# Tuning a minibinder against rice NAC domain-containing protein 23

A phenylalanine in the N-terminal loop was the most distinctive residue of this site on the NAC domain of NAC domain-containing protein 23, from Oryza sativa subsp. japonica. Every structure and binding outcome described here was computed, and none was measured.

Target sequence: MPPGFRFQPTDEQLVVDYLQRRTAAQPCVTPDITDIDVYNVDPWQLPAMAMYGSDHDRYFFTMAAREAQARRTTPSGFWKPTGTKKTIFVVAGGHEVPTAVKRRFVFYLGHHQPSGSNNNNKTSWIMHEYRLMNSPRAAVPSSSSVNRLPTDDLTEEMVLCRISNK

Starting 70-residue minibinder: MDLYYEAMASYLESFVMPRRDRREAERLLERYARRGRRDRRNQARFAREFRREVAEHEERGEARARRERQ

Modelled complex:
Amino acid sequence: MPPGFRFQPTDEQLVVDYLQRRTAAQPCVTPDITDIDVYNVDPWQLPAMAMYGSDHDRYFFTMAAREAQARRTTPSGFWKPTGTKKTIFVVAGGHEVPTAVKRRFVFYLGHHQPSGSNNNNKTSWIMHEYRLMNSPRAAVPSSSSVNRLPTDDLTEEMVLCRISNK
Amino acid sequence: MDLYYEAMASYLESFVMPRRDRREAERLLERYARRGRRDRRNQARFAREFRREVAEHEERGEARARRERQ
């Protein structure tokens, strides 16, 4: 017996319908995805903060440093990158255009340990982080004459996080 | 184009659903769109009610599937 339906946007929908719209400051059509600093909260606390009740996935917007080497620590542990970055292509004008990068992380309890001490710090929490490749902060000034945003605003960008526990 | 219709339609497009459920949700969308055209002062409320009804259908479907697996 099939279930009803579930909120399950694709990678392309997350980039086009959510992240790009939020970055363009279009709040009247921005979906109800919760804004939260995911790097300041332990992952088991996040499901209660989400607006949508999918069995596995929860979605959040967060402002984060642009640099991939930024530490992703929480009160109880840290997010460790796994696998390789994946480019998300969007069809525009009949062509696939590289638009965003997706990165996968797994959560570990405690502090990073230098060896494979096998203390079983690895959890089943997974995060996918979506970032626009051509950040509007870097590309937007082509039509903007403002200089009111020096370095501080240019060091952060909006990130969409998909978080699950497998 | 009606911004409230577009918002409700975009929300609905983010769901994965069987064809039968999609047809039902599309009929629901049209009912709320018609209510909004008749009563423009309450369009925001109707859009919120539409989203709640869609979310309730998701919850009922999940609960039924869980029971059938047990």

Each step mutated the parent, meaning the best design so far. Target residues are marked "target", and all others belong to the binder.

## 1. Y11L/E13R/E68R

Y11 and E13 sat in helix 1 and E68 in helix 3, with unknown contacts because the starting design could not be placed reliably. The mutations lowered predicted affinity and were dropped. The variant also lacked a dependable pose, leaving the cause open.

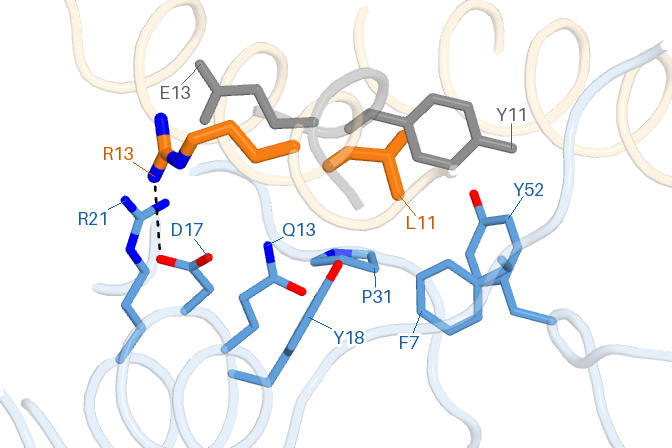
Y11L and E13R with target F7, Y18 and neighbors; old side chains are gray, new ones orange and target residues blue. In every panel, a dashed line is a polar contact in that particular model; the text follows the consensus of the predictions, so the two can differ.

## 2. P18H

P18, in the loop after helix 1, had no assignable contacts. Predicted binding after P18H was weaker, so proline stayed. No reliable pose emerged, but the rigid proline ring may have helped shape the loop.

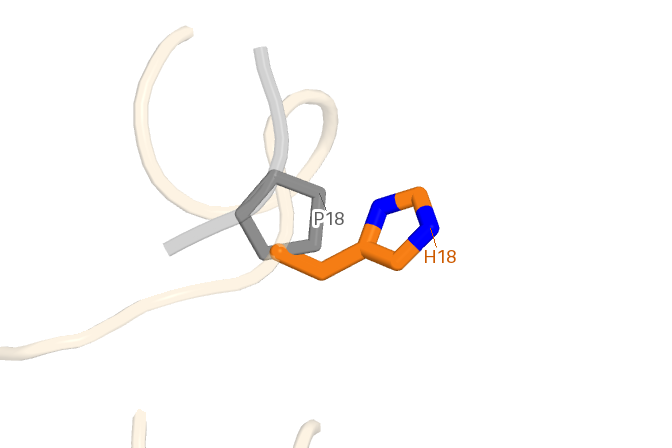
P18H, with the old binder laid onto the new pose and no target residue near enough to draw.

## 3. E58Q

E58, in helix 3, likewise had no known partner. E58Q was predicted to leave the binder better able to bind, and it became the parent. A credible pose appeared, with Q58 against target F5. Removing the charge probably made it less costly to cover that aromatic ring.

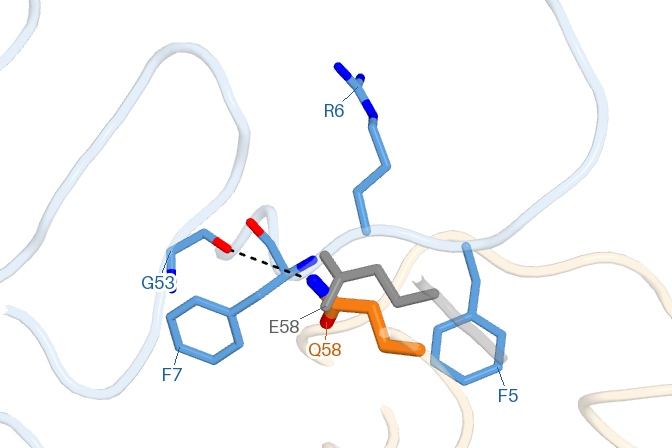
E58Q with target F5, R6, F7 and G53.

## 4. A7E

A7, in helix 1, rested on target V29. A7E was computed to be roughly equivalent to the parent and was not kept. Its pose became uncertain, so contacts could not explain the tolerance.

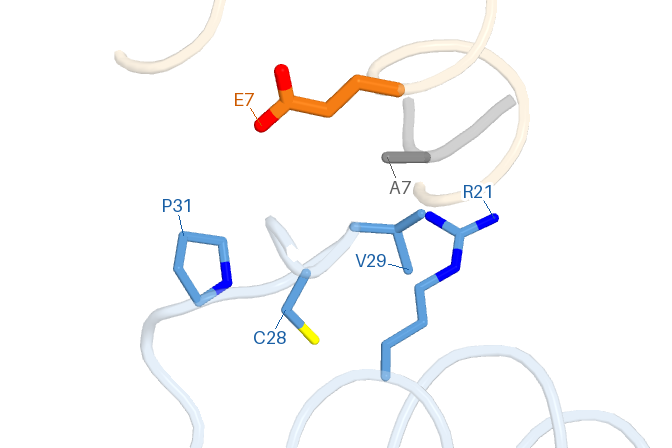
A7E with target R21, C28, V29 and P31.

## 5. S14T/V16W/H57W

S14, ending helix 1, touched target F7 and P9 and hydrogen-bonded to target Y18. The backbones of S14 and loop residue V16 paired with those of target Q8 and R6, respectively, while H57 in helix 3 touched target F5. The variant performed worse in prediction and was discarded. It had no reliable pose, perhaps because larger side chains crowded the backbone pairing.

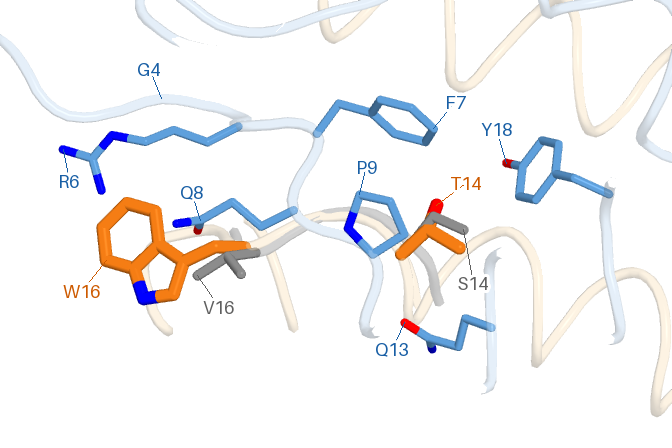
S14T and V16W with target R6, F7, Q8, P9 and Y18.

## 6. Y11K

Y11 lay against target F7 and Y52. Placed in the parent, Y11K shifted predicted binding unfavorably and was rejected. The binder could no longer be placed with confidence, and a charged lysine probably suited this aromatic patch poorly.

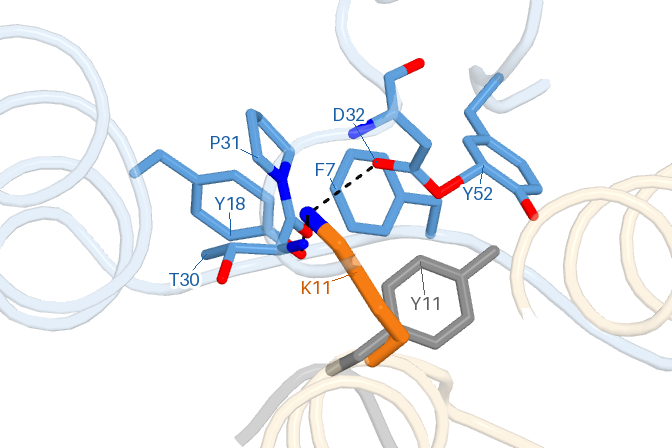
Y11K with target F7, P31, D32 and Y52.

## 7. E6Y/R51Q/H57W

E6 in helix 1 grazed target R21, R51 in helix 3 formed a salt bridge with target D32, and H57 touched target F5. The mutations left predicted affinity about unchanged and were not kept.

In a shifted pose, Y6 hydrogen-bonded to target D17 and W57 to the backbone of target M1 and P2, while Q51 only brushed target V29 and P31. These gains may have offset losing the salt bridge and the bond from S10 to target R21.

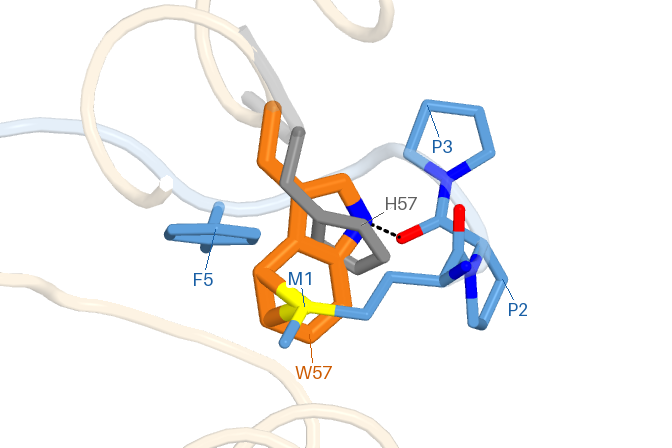
H57W with target M1, P2, P3 and F5.

## 8. Q58A

Q58 leaned on target F5. Predicted binding after Q58A was slightly stronger, and alanine was carried forward. A58 kept the same contact, suggesting that the polar amide was unnecessary beside the ring.

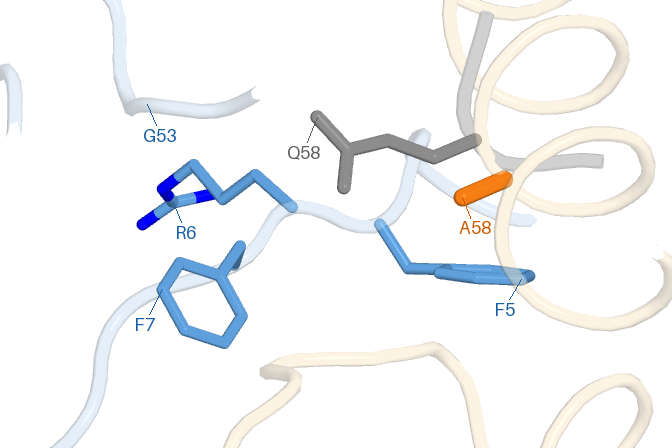
Q58A with target F5, R6, F7 and G53.

## 9. P18E/R51Q/E62R

P18 touched target F5, R51 met target T30 and paired with target D32, and E62 in helix 3 contacted target G4 and F5. The variant was expected to bind less well and was dropped. It had no dependable pose. Trading proline for a charge beside target F5 was a plausible cause, though it was not tested alone.

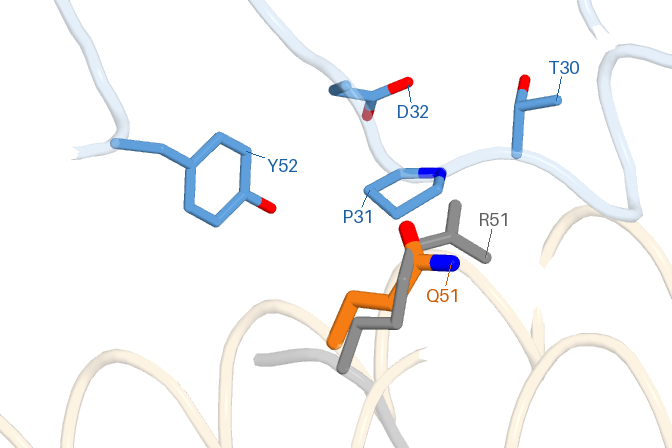
R51Q with target T30, P31, D32 and Y52.

## 10. Y11M/F15Y/R51Q

Y11 now touched target F7 and hydrogen-bonded to target D32, the salt-bridge partner of R51. Loop residue F15 lay along target F5, R6 and F7. The combination was computed to be better and became the parent.

M11 and Q51 both settled on target V29 and P31, with Q51 hydrogen-bonding to the proline's backbone. Y15 also reached target P31. Packing around this nonpolar patch may have outweighed the lost polar bonds, but no single mutation could be credited.

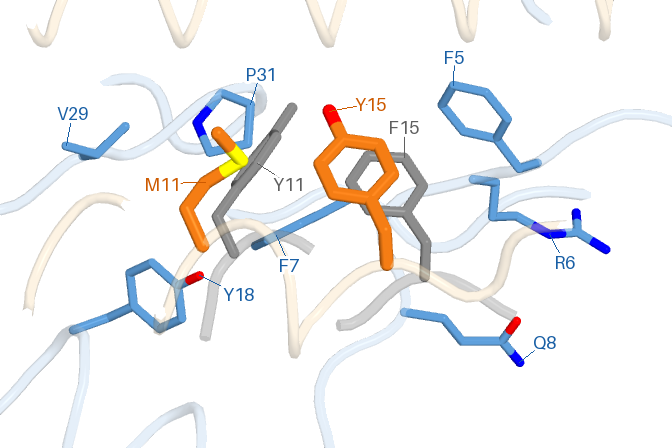
F15Y and Y11M with target F5, F7, V29 and P31.

## 11. E6V

E6 made only glancing contact with target R21. E6V performed worse than the parent in prediction, so glutamate stayed. V6 was equally peripheral, while M11 lost target P31 and V16 lost target Q8. Valine's low helix propensity may have mattered more than the lost charge, since the variant containing E6Y had been tolerated.

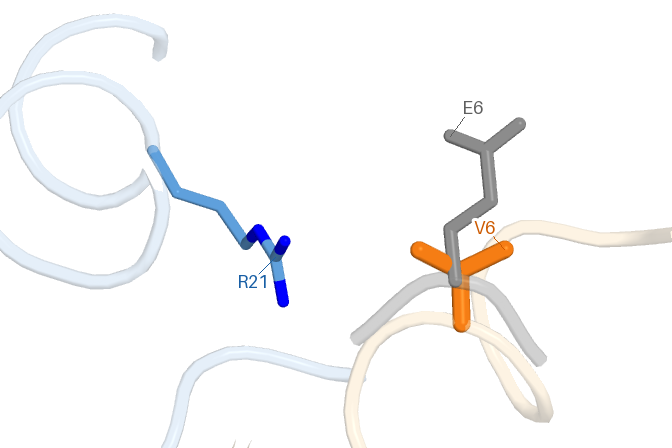
E6V with target R21.

## 12. L3M/S10R/Y15D

In helix 1, L3 touched target P27 and S10 hydrogen-bonded to target D17 and R21. Y15 covered target F5, R6, F7 and P31. The mutations shifted modelled binding unfavorably and were rejected.

The binder adopted a different pose, with M3 on target P98, R10 on target M133 and D15 salt-bridged to target R103. The original site probably accommodated the new charged side chains poorly.

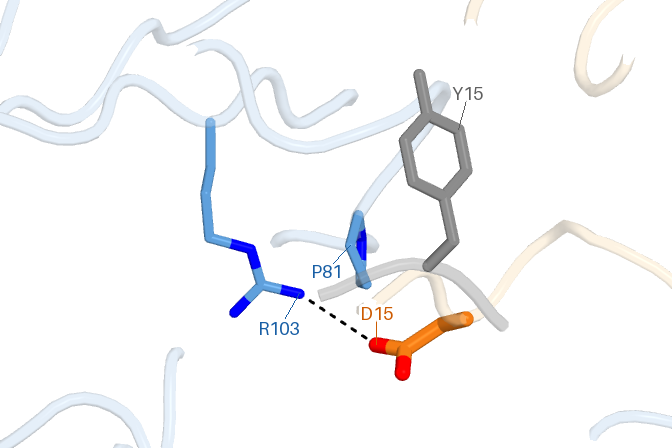
Y15D with target P81 and R103, the old binder laid onto the new pose.

## 13. Y15F/A58L/E62R

Y15 and A58 both touched target F5, while E62 now only skimmed target R6. Together the mutations raised predicted affinity and were carried forward.

L58 and R62 both packed against target F5, and R62 hydrogen-bonded to its backbone. F15 and H57 left that residue, though F15 retained target R6, F7 and P31. A larger nonpolar side chain and a new hydrogen bond could explain the gain, but their shares were not separated.

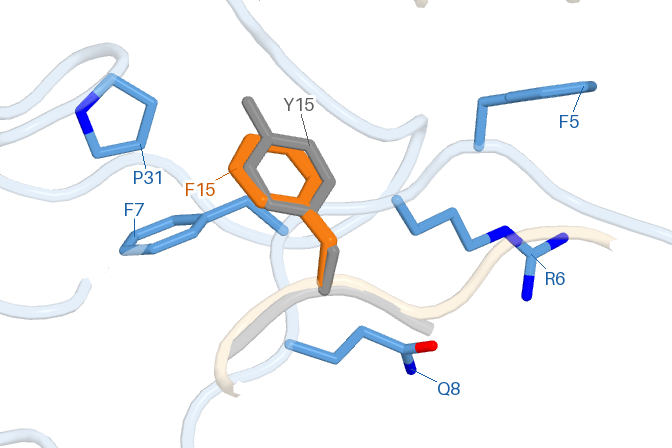
Y15F with target F5, R6, F7, Q8 and P31.

## 14. M11Y

M11 sat on target V29 and P31. M11Y came out about equivalent in prediction, and methionine stayed. In a shifted pose, Y11 touched target Y18, C28 and V29 and hydrogen-bonded to the valine's backbone. L3, Y4 and A7 all lost target P27, possibly cancelling the benefit.

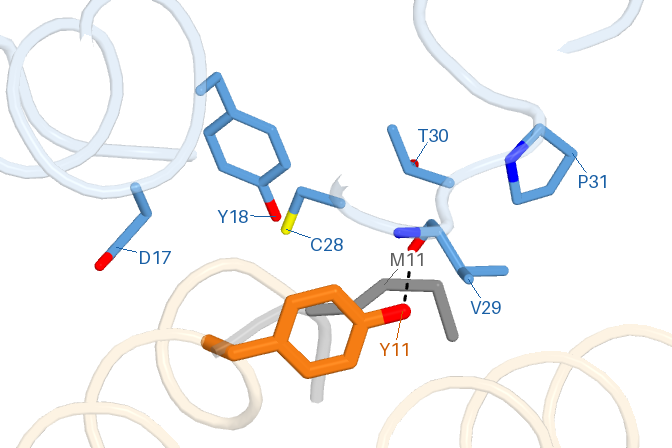
M11Y with target Y18, C28, V29 and P31.

## 15. M11L

The parent again had M11 against target V29 and P31. M11L was predicted to perform worse and was dropped. L11 met target T30 and P31, while F15 lost target P31 and M17 lost target F5. Leucine may have lacked the reach of methionine or tyrosine.

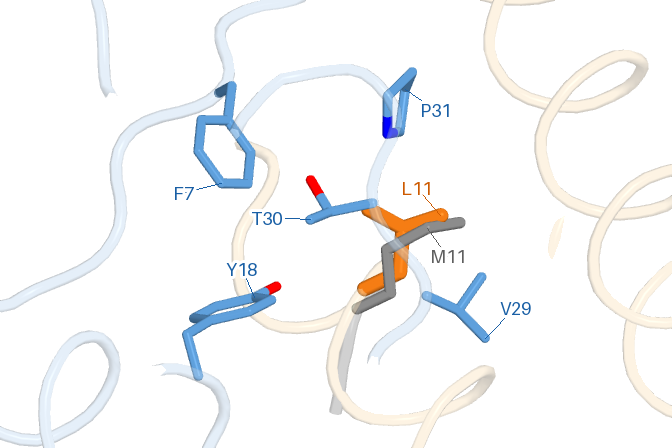
M11L with target F7, Y18, V29, T30 and P31.

## 16. Y4W/P18L/A55V

Y4 in helix 1 touched target P27, P18 touched target F5, and A55 in helix 3 touched target Y52. The mutations shifted predicted binding sharply for the worse and were discarded. No trustworthy pose remained. Added bulk or a looser loop could have been responsible.

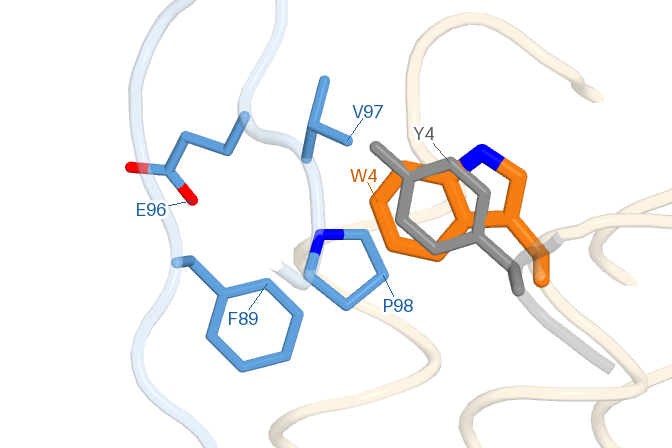
Y4W with target F89, E96, V97 and P98, the old binder laid onto the new pose.

## 17. S10G/M11Y/Q51R

S10 hydrogen-bonded to target D17 and R21, while M11 and Q51 shared target V29 and P31. The mutations greatly lowered predicted affinity and were rejected.

G10 lost both hydrogen bonds, Y11 turned to target Y52, and helix 1 left target P27. R51 regained its salt bridge with target D32. Since M11Y alone had been tolerated, suspicion fell on the helix-weakening glycine, although Q51R or the combination could have contributed.

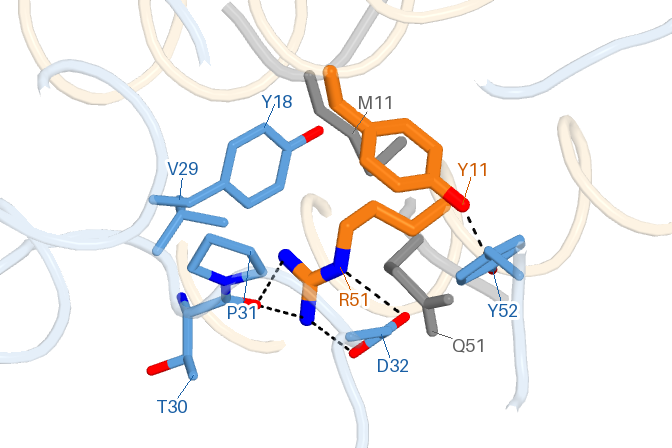
Q51R and M11Y with target V29, T30, P31, D32 and Y52.

## The resulting design

The best design came from step 13 and carried Y11M/R51Q/E58L/E62R relative to the start. Its predicted binding was far better than the starting design's, with moderate confidence in the interface.

Final sequence: MDLYYEAMASMLESFVMPRRDRREAERLLERYARRGRRDRRNQARFAREFQREVAEHLERGRARARRERQ

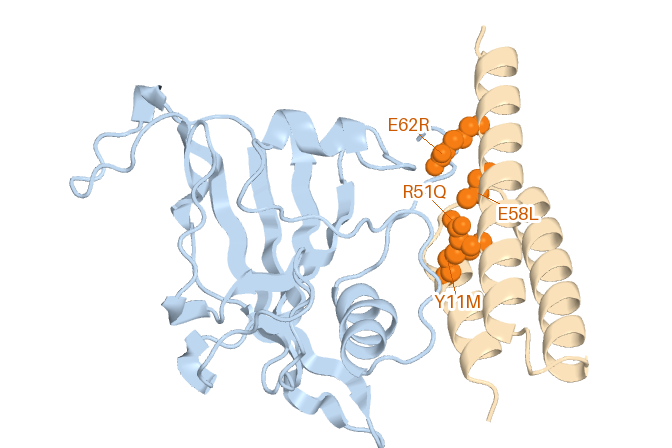
The final complex, with the target pale blue, the binder pale orange and side chains differing from the start as orange spheres.

## What this target wants from a binder

The predictions favored surrounding target F5 with M17, P18, D21 and an uncharged residue at position 58, best of all leucine in combination with R62. Around target V29 and P31, they favored a long, uncharged side chain at 11 (methionine or tyrosine), alongside Q51 and an aromatic ring at 15. L3, Y4 and A7 covered target P27, and A55 met target Y52. Small hydroxyl side chains supplied polar anchors, S10 to target D17 and R21 and S14 to target Y18, beside the backbone pairing with target R6 and Q8.

The predictions disfavored glutamate at 58, lysine or leucine at 11, valine at 6 and every variant that replaced P18. Replacing either serine, putting an acid at 15 or enlarging residues 4, 16 or 55 also accompanied weaker predicted binding, though these changes were tested only in combinations.